# Designing a minibinder for a SiaC family domain

A surface rich in serines, exposed backbone and carboxylates poses a chemical problem: a binder must strip water from these groups and offer them something as good in return. Such a site, with aromatic rings among its polar groups, lies on the SiaC family regulatory phosphoprotein domain-containing protein from Rhodospirillales. All structures and outcomes here are computed, so every statement about binding is a prediction rather than a measurement.

Target sequence: MEPIKLAGTSSHPEIDFDFDANRFFIGGYSYPENVKTFYDPVIDPLNQHLRGLSGATIEFRFAFNYFHSSTAQVLYSLFDRLDNCADAGNTVSIIWLHQADDEDMQEMGADFGDDLDHASFVTQVIEED

Starting minibinder, 91 residues: GEALKAEVIRLIGEDAQVAAEKIKAAKSEEEANKIGSDFAAKSKKRVDQVMNVDEAFKDALLDMLRAVLKKNLPKDQQRKVMKNFVLTVFQ

Co-folded model of the target and the binder:
């Protein structure tokens, strides 16, 4: 499947989906004018890819600086799909990156992660070079 | 339009308080889940009356709901109610 790469803007996140490597990234700012219009074109191919996997190792990184509460509908659904992927016999690692001083972002990630039964989840401070 | 949005948020906030009290009193997980589902369905009916459900309205509604649930419920029940609400109301 062709990789999906979208540059981040002040209102839309960066997307970097490498299906051959099973490495996925969403980060930056998320307050699109319509959540489904922005996310469906990138989430639908991802969901199709995940359904076909068995015995794979998947890494999913999130690095939001900010997102509107309405983005939660995407995140709840996506975390469920990642957990189901893990339940289906894959090794799924979710890394929630946040700024060192952004306790709210850390807590939001931890809340999503607490719902997982099969995928692994960690929060991680973004290291600056 | 903006007065209706504010009234819908207020009414859902009142419903959330009632739902949280009922969930705390629930005798089983199944009962708590049904109360959460009923709350989400009632909230969807209220939101359906809003002519322009924009992202600002969604954010204000979710921020209010998160605050009410955080004040009244343990974390695991907060997550279950919030998830069900989001997936029911904003499909």
């Amino acid at each position: 499947m062709e990789p999906i790469k979208l540059a981040g803007t002040s209102s839309h996140p960066e997307i970097d989906f490498d299906f051959d490597a099973n490495r996925f990234f969403i980060g930056g700012y998320s307050y699109p004018e319509n959540v489904k219009t922005f996310y469906d074109p990138v989430i639908d191919p991802l969901n199709q890819h995940l359904r076909g996997l068995s015995g794979a190792t998947i890494e999913f990184r999130f690095a939001f600086n900010y997102f509107h509460s309405s983005t939660a509908q995407v995140l709840y659904s996506l975390f469920d799909r990642l957990d189901n992927c893990a339940d289906a016999g894959n090794t799924v690692s979710i890394i929630w990156l946040h700024q060192a001083d952004d306790e709210d972002m850390q807590e939001m990630g931890a809340d999503f992660g607490d719902d997982l039964d099969h995928a692994s989840f960690v929060t991680q401070v973004i290291e600056e070079d | 339009g903006e007065a209706l949005k504010a009234e819908v948020i207020r009414l859902i906030g009142e419903d959330a308080q009632v739902a949280a009290e009922k969930i705390k009193a629930a005798k089983s997980e199944e009962e708590a889940n049904k109360i959460g589902s009923d709350f989400a369905a009632k909230s969807k009916k209220r939101v359906d009356q809003v002519m322009n459900v924009d992202e600002a309205f969604k954010d204000a509604l979710l921020d209010m709901l998160r605050a009410v649930l955080k004040k009244n419920l343990p974390k695991d029940q907060q997550r279950k109610v919030m998830k069900n609400f989001v997936l029911t109301v904003f499909q």

Binder helix 3 meets target H68, S69 and S70. Helix 4 lies against target Q73 and Y76 and salt-bridges to nearby acidic residues. Mutations always refer to the binder, and each mutant is built from and compared with the current lead, initially the starting design.

## The polar contacts of helices 3 and 4

Consider S37→D/E55→S/R79→W. Relative to the current lead, its predicted affinity is lowered. In the lead, binder E55 hydrogen-bonds to target S70, R79 salt-bridges to target D114, and S37 on helix 2 makes no steady contact. The mutant has no reliable placement on the target, so its new contacts cannot be read.

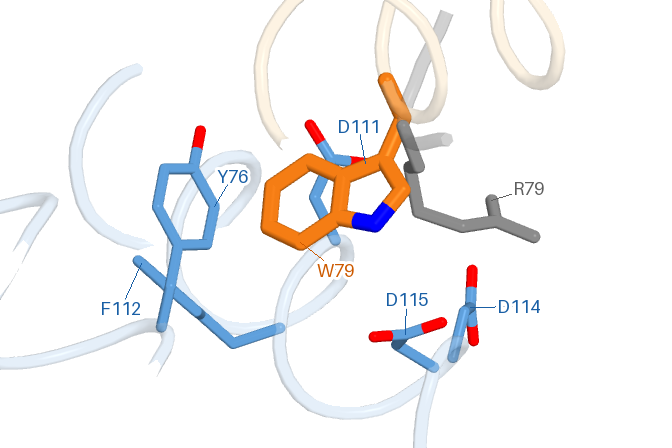
R79→W near target Y76, D111, F112, D114 and D115, with the old side chain gray, the new one orange and target residues blue. Only one of the repeated predictions is pictured each time, with dashes for its possible hydrogen bonds; only those that persist from model to model count as bonds in the text.

In the modeled complex, S37→D/E55→S/A60→P is an affinity-reducing change. Binder A60 on helix 3 has no lasting target contact, leaving E55 as the only interface residue altered. The binding geometry is again uncertain, and no single mutation can be blamed.

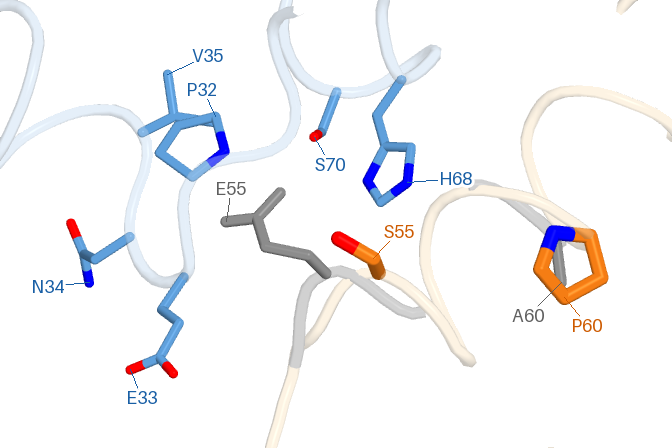
E55→S/A60→P, overlaid on the earlier pose, near target P32–V35, H68 and S70.

With L62→N/K70→Y/K75→H, the binder is expected to bind less readily. Binder L62 rests against target S69, K75 pairs with target E107 and D111, and K70 makes no steady contact. No dependable complex emerges, perhaps because a short, mostly neutral histidine cannot replace those salt bridges.

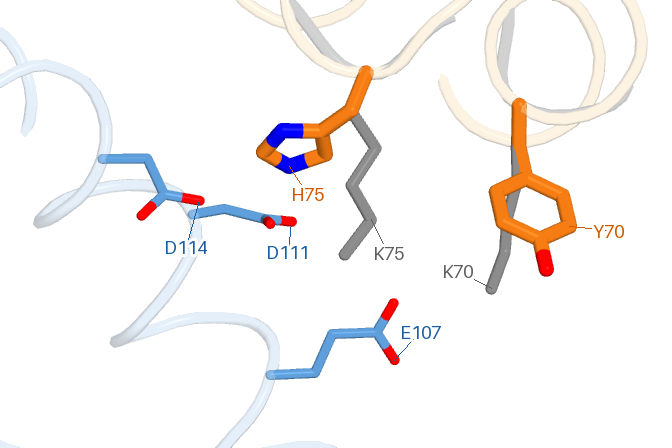
K75→H/K70→Y, overlaid on the earlier pose, near target E107, D111 and D114.

Take E55→K/D59→W/K75→R. Computed affinity falls. Arginine preserves the charge at 75, but lysine reverses it at 55, and tryptophan removes the binder carboxylate that hydrogen-bonds to target H68 and the S69 backbone. Bulk at 59 may be unwelcome, although the model is too uncertain to show this.

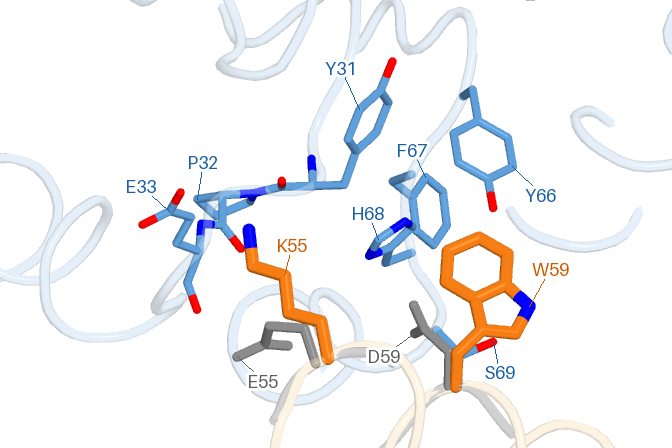
D59→W/E55→K, overlaid on the earlier pose, near target Y31–E33 and Y66–S69.

## The target's 32–35 segment and aromatic patch

E55→S/K58→V/R79→W is predicted to enhance affinity greatly, and becomes the current lead. Binder S55 trades the glutamate's bond to target S70 for hydrogen bonds to the backbone of target P32, E33 and V35. V58 sits against S70 as lysine did, and binder D59 gains a bond to that serine. W79 gives up the D114 salt bridge but packs against target Y76, D111, F112 and D115, bringing a broad ring to an aromatic patch.

The first mutant also carried S55 and W79, yet fared worse. It had K58 and D37, so the pair's value appears to depend on context, possibly on the smaller residue at 58.

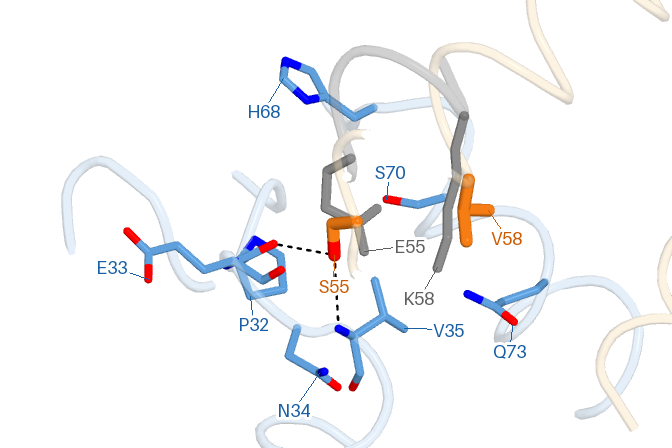
E55→S/K58→V near target P32–V35, H68, S70 and Q73.

Given S55→D/W79→R/L87→M, the binder is modeled as binding far less readily. D55 keeps the backbone bond to target V35 but loses those to P32 and E33. R79 salt-bridges to target D114 and D115 while abandoning Y76 and F112, and binder K83 loses its bridge to D115. On helix 4, M87 touches target Y76 and S77 as leucine did. Charge pairing seemingly cannot repay the lost backbone bonds and aromatic packing.

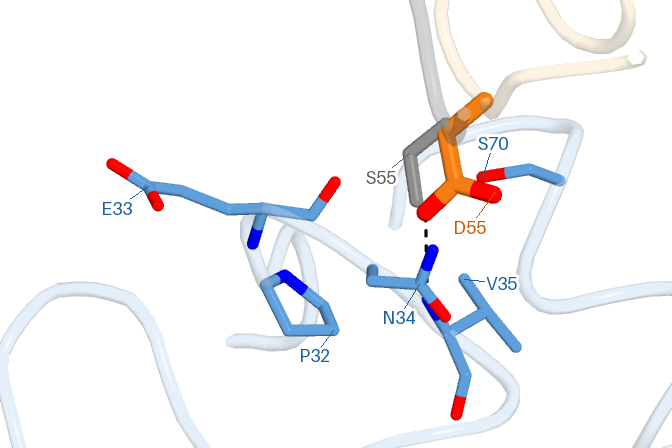
S55→D near target P32–V35 and S70.

Consider V58→Y/L62→F/L87→K. Predicted affinity drops sharply, and no trustworthy pose remains. Large rings replace the aliphatic binder residues lying against target S70 and S69, while a charge replaces the leucine beside Y76 and S77. Crowding and poorer nonpolar packing are both plausible causes.

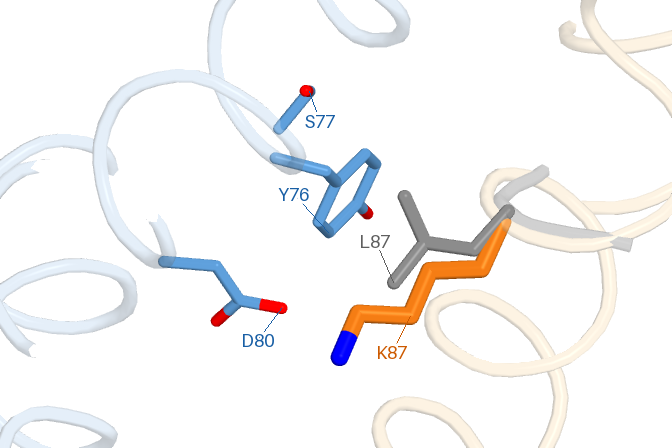
L87→K, overlaid on the earlier pose, near target Y76, S77 and D80.

## The binder scaffold and the Y76 patch

S37→D/A60→P/Q77→R is computed to be affinity-enhancing, and all three mutations are carried forward. None of these positions, on helices 2, 3 and 4, steadily touches the target before or after. Elsewhere, binder V53 gains a backbone hydrogen bond to target N34, V58 reaches Q73, and S55 exchanges its V35 bond for one to S70. A subtle reseating may be responsible. D37 and P60 appeared in a losing mutant earlier, so context again seems to matter.

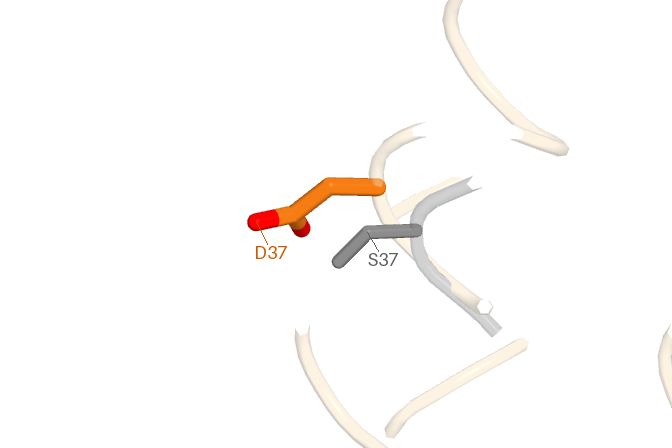
S37→D, with no target residue close enough to be drawn.

Carrying R66→T/W79→K/M82→I, the binder is expected to bind much less readily. In the lead, R66 hydrogen-bonds to target S69, M82 lies against Y76, and W79 covers the aromatic patch while hydrogen-bonding to D115. The mutant's placement is unresolved, but threonine has little reach and lysine offers no ring.

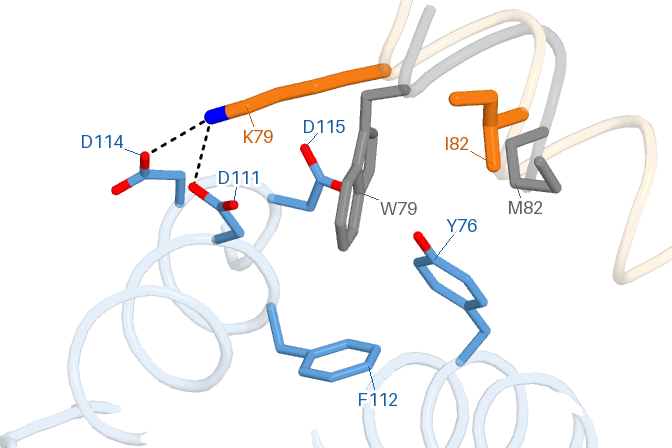
W79→K/M82→I near target Y76, D111, F112, D114 and D115.

Now take S55→D/W79→R/L87→M on this newer lead. Predicted affinity is again greatly lowered. D55 bonds to the target V35 backbone instead of P32 and E33, R79 swaps aromatic packing for the D114 salt bridge, and M87 retains leucine's contacts. Binder V53 and V58 also lose hold of target N34 and Q73, respectively.

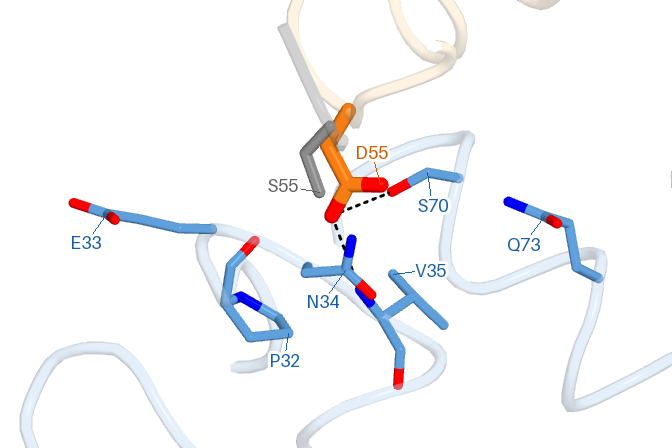
S55→D near target P32–V35, S70 and Q73.

## Around target S69, Q73 and D80

L62→E/R66→K/F90→V is a strongly affinity-reducing change in the model, leaving no well-defined complex. It puts a carboxylate where binder leucine meets target S69, shortens the donor to that serine, and removes the helix 4 ring resting on target Q73. The cost of shielding a charge from water may contribute.

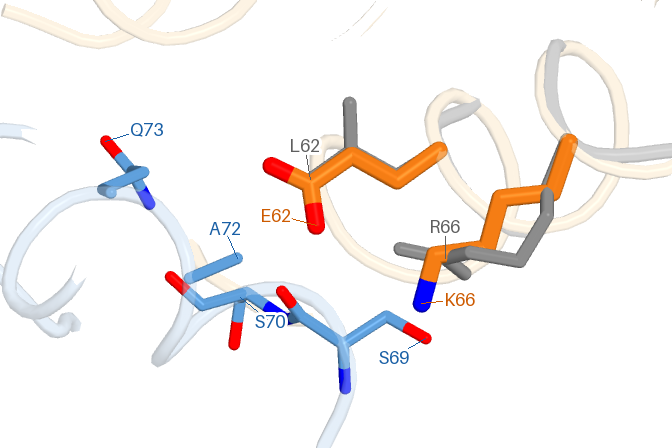
L62→E/R66→K, overlaid on the earlier pose, near target S69, S70, A72 and Q73.

With D54→G/K83→I/F90→Y, predicted binding comes far less readily. Binder loop residue D54 only grazes target E33 and N34, and tyrosine keeps a ring at 90. K83, however, lies along target Y76 and salt-bridges to D80 and D115, a double role isoleucine cannot fill. That explanation is tentative because the mutant cannot be positioned reliably.

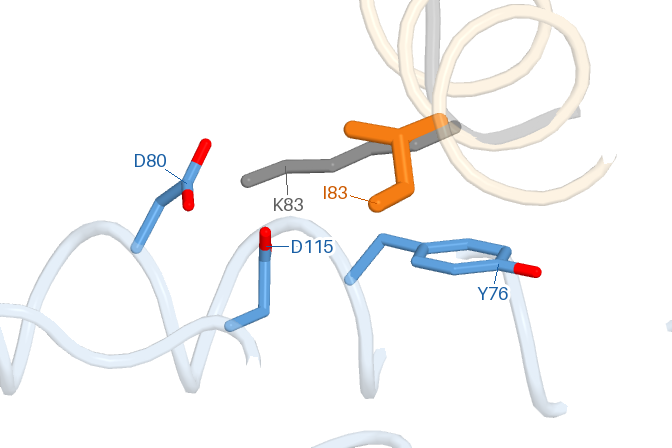
K83→I, overlaid on the earlier pose, near target Y76, D80 and D115.

Consider D59→N/L62→R/L87→A. Computed affinity is much reduced, and the pose is in doubt. Binder D59 bonds to target H68, S70 and the S69–S70 backbone, and asparagine's neutral amide may be a poorer acceptor there. Arginine adds charge beside S69, while alanine offers little surface to Y76 and S77.

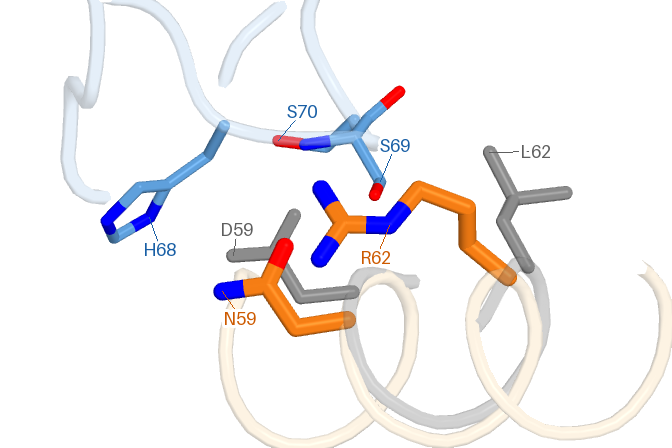
D59→N/L62→R, overlaid on the earlier pose, near target H68, S69 and S70.

## The binder's loops and helix 3

V53→S/S55→D/R66→L is predicted to be strongly affinity-reducing. Binder S53 loses the backbone bond to target N34, L66 no longer engages S69, and V58 slips from Q73. D55 bonds to target S70 and the V35 backbone, but not to P32 or E33. Every D55 mutant loses these latter bonds, suggesting that aspartate suits this segment less well than serine.

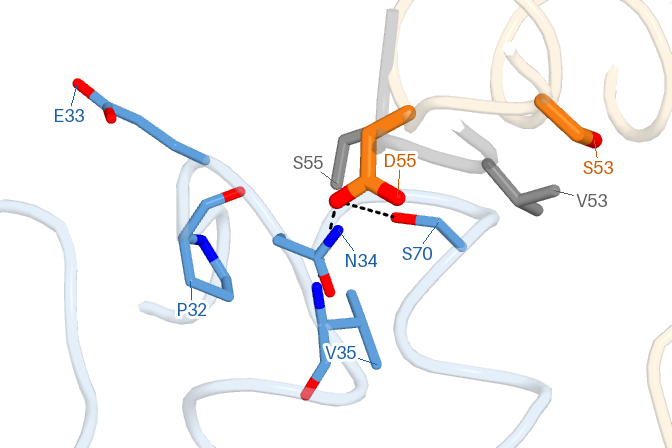
S55→D/V53→S near target P32–V35 and S70.

Bearing V58→L/K83→M/Q91→Y, the binder is expected to bind far less readily. Leucine enlarges the residue against target S70 and Q73, and terminal Q91 had only brushed target K36. Methionine resembles lysine in shape but cannot salt-bridge to target D80 or D115. No credible pose separates these effects.

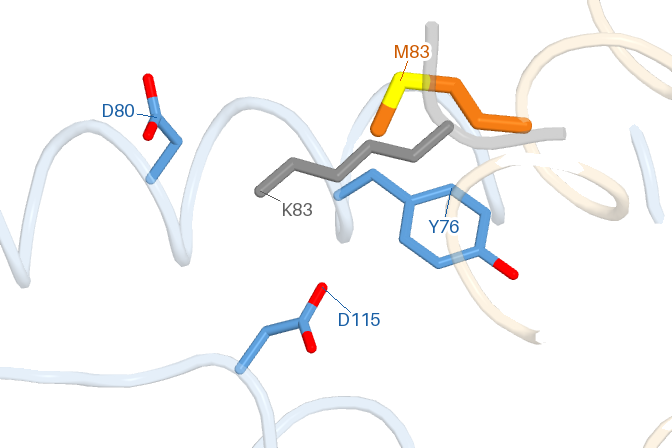
K83→M near target Y76, D80 and D115.

Take D54→N/D59→S/F90→R. Modeled affinity falls steeply, with no settled binding geometry. Binder position 54 is peripheral, but serine at 59 probably cannot span target H68–S70 as aspartate does. Arginine also replaces the nonpolar ring against target Q73.

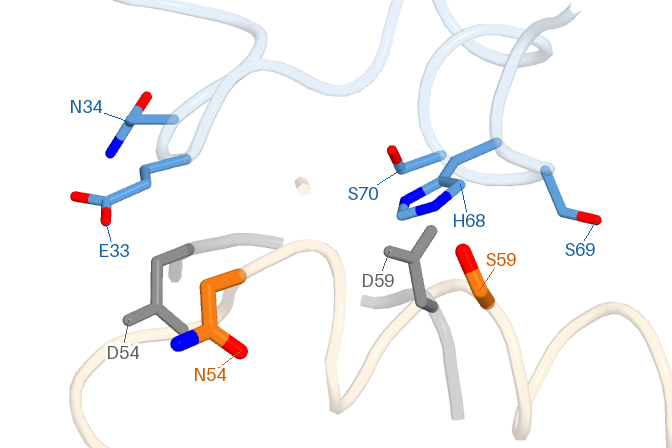
D59→S/D54→N near target E33, N34 and H68–S70.

D59→P/L62→I/F90→Y is likewise computed to reduce affinity greatly, and its placement is unreliable. The changes facing target S69 and Q73 are chemically conservative, but proline's side chain cannot hydrogen-bond to H68–S70. Loss of the carboxylate is a plausible thread through every substitution of binder D59.

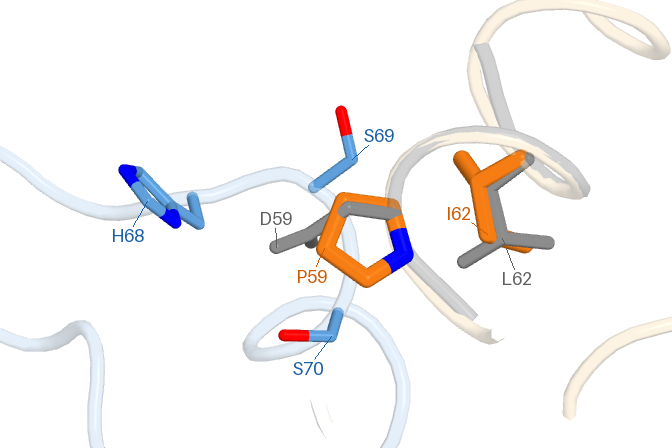
D59→P/L62→I, overlaid on the earlier pose, near target H68, S69 and S70.

With R46→Y/N52→D/V68→I, the binder is predicted to bind more readily, and these mutations are kept. Binder positions 46 on helix 2 and 68 on helix 3 make no steady target contact in either form. Loop position 52 just brushes target N34 before and after. These contacts do not explain the gain.

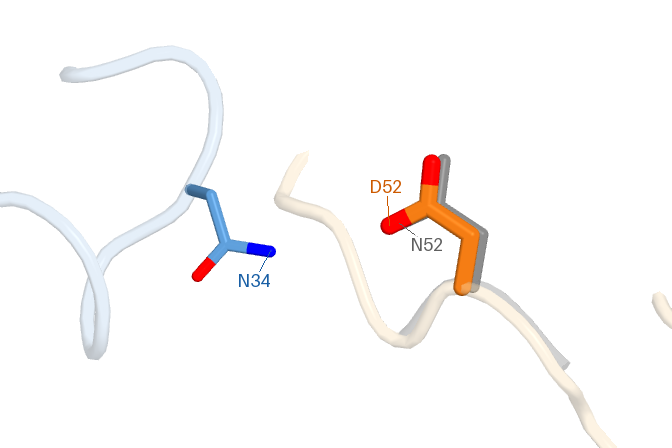
N52→D near target N34.

## What this target wants

The best design overall combines E55→S/K58→V/R79→W, S37→D/A60→P/Q77→R and R46→Y/N52→D/V68→I. Its interface is modeled with confidence, and its predicted binding is far stronger than the starting design's.

Final sequence: GEALKAEVIRLIGEDAQVAAEKIKAAKSEEEANKIGDDFAAKSKKYVDQVMDVDSAFVDPLLDMLRAILKKNLPKDRQWKVMKNFVLTVFQ

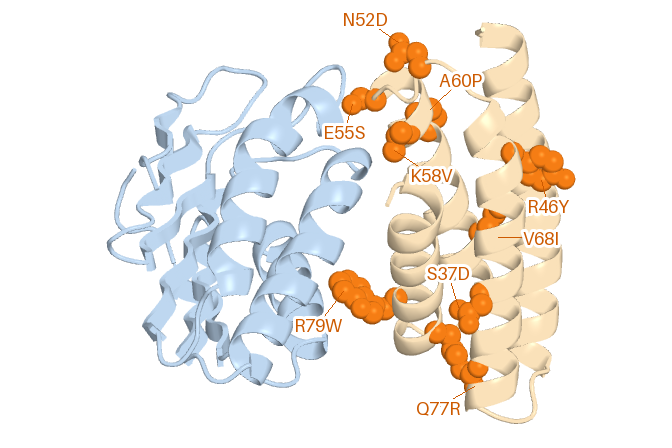
The final complex, with the target pale blue, the binder pale orange and side chains that differ from the start as orange spheres.

Because mutations came in groups, preferences at individual positions remain inferences. On binder helix 3, the predictions favor a small hydroxyl at 55 beside the target P32–E33 backbone, together with compact valine at 58 against S70. They favor aspartate at 59 for target H68–S70 and leucine at 62 against S69, with D63 and R66 hydrogen-bonding to that serine.

On helix 4, they favor tryptophan at 79 against target Y76 and F112, flanked by K75 for target E107 and D111, and K83 for D80 and D115. Nonpolar M82, V86, L87 and F90 cover the target surface around Q73, Y76 and S77.

The predictions argue against aspartate at 55, larger residues at 58, charges at 62, 87 or 90, and removing the charge at 59, 75 or 83. Once S55 and V58 are in place, they also disfavor trading W79 for a basic residue, despite its acidic neighbors on the target.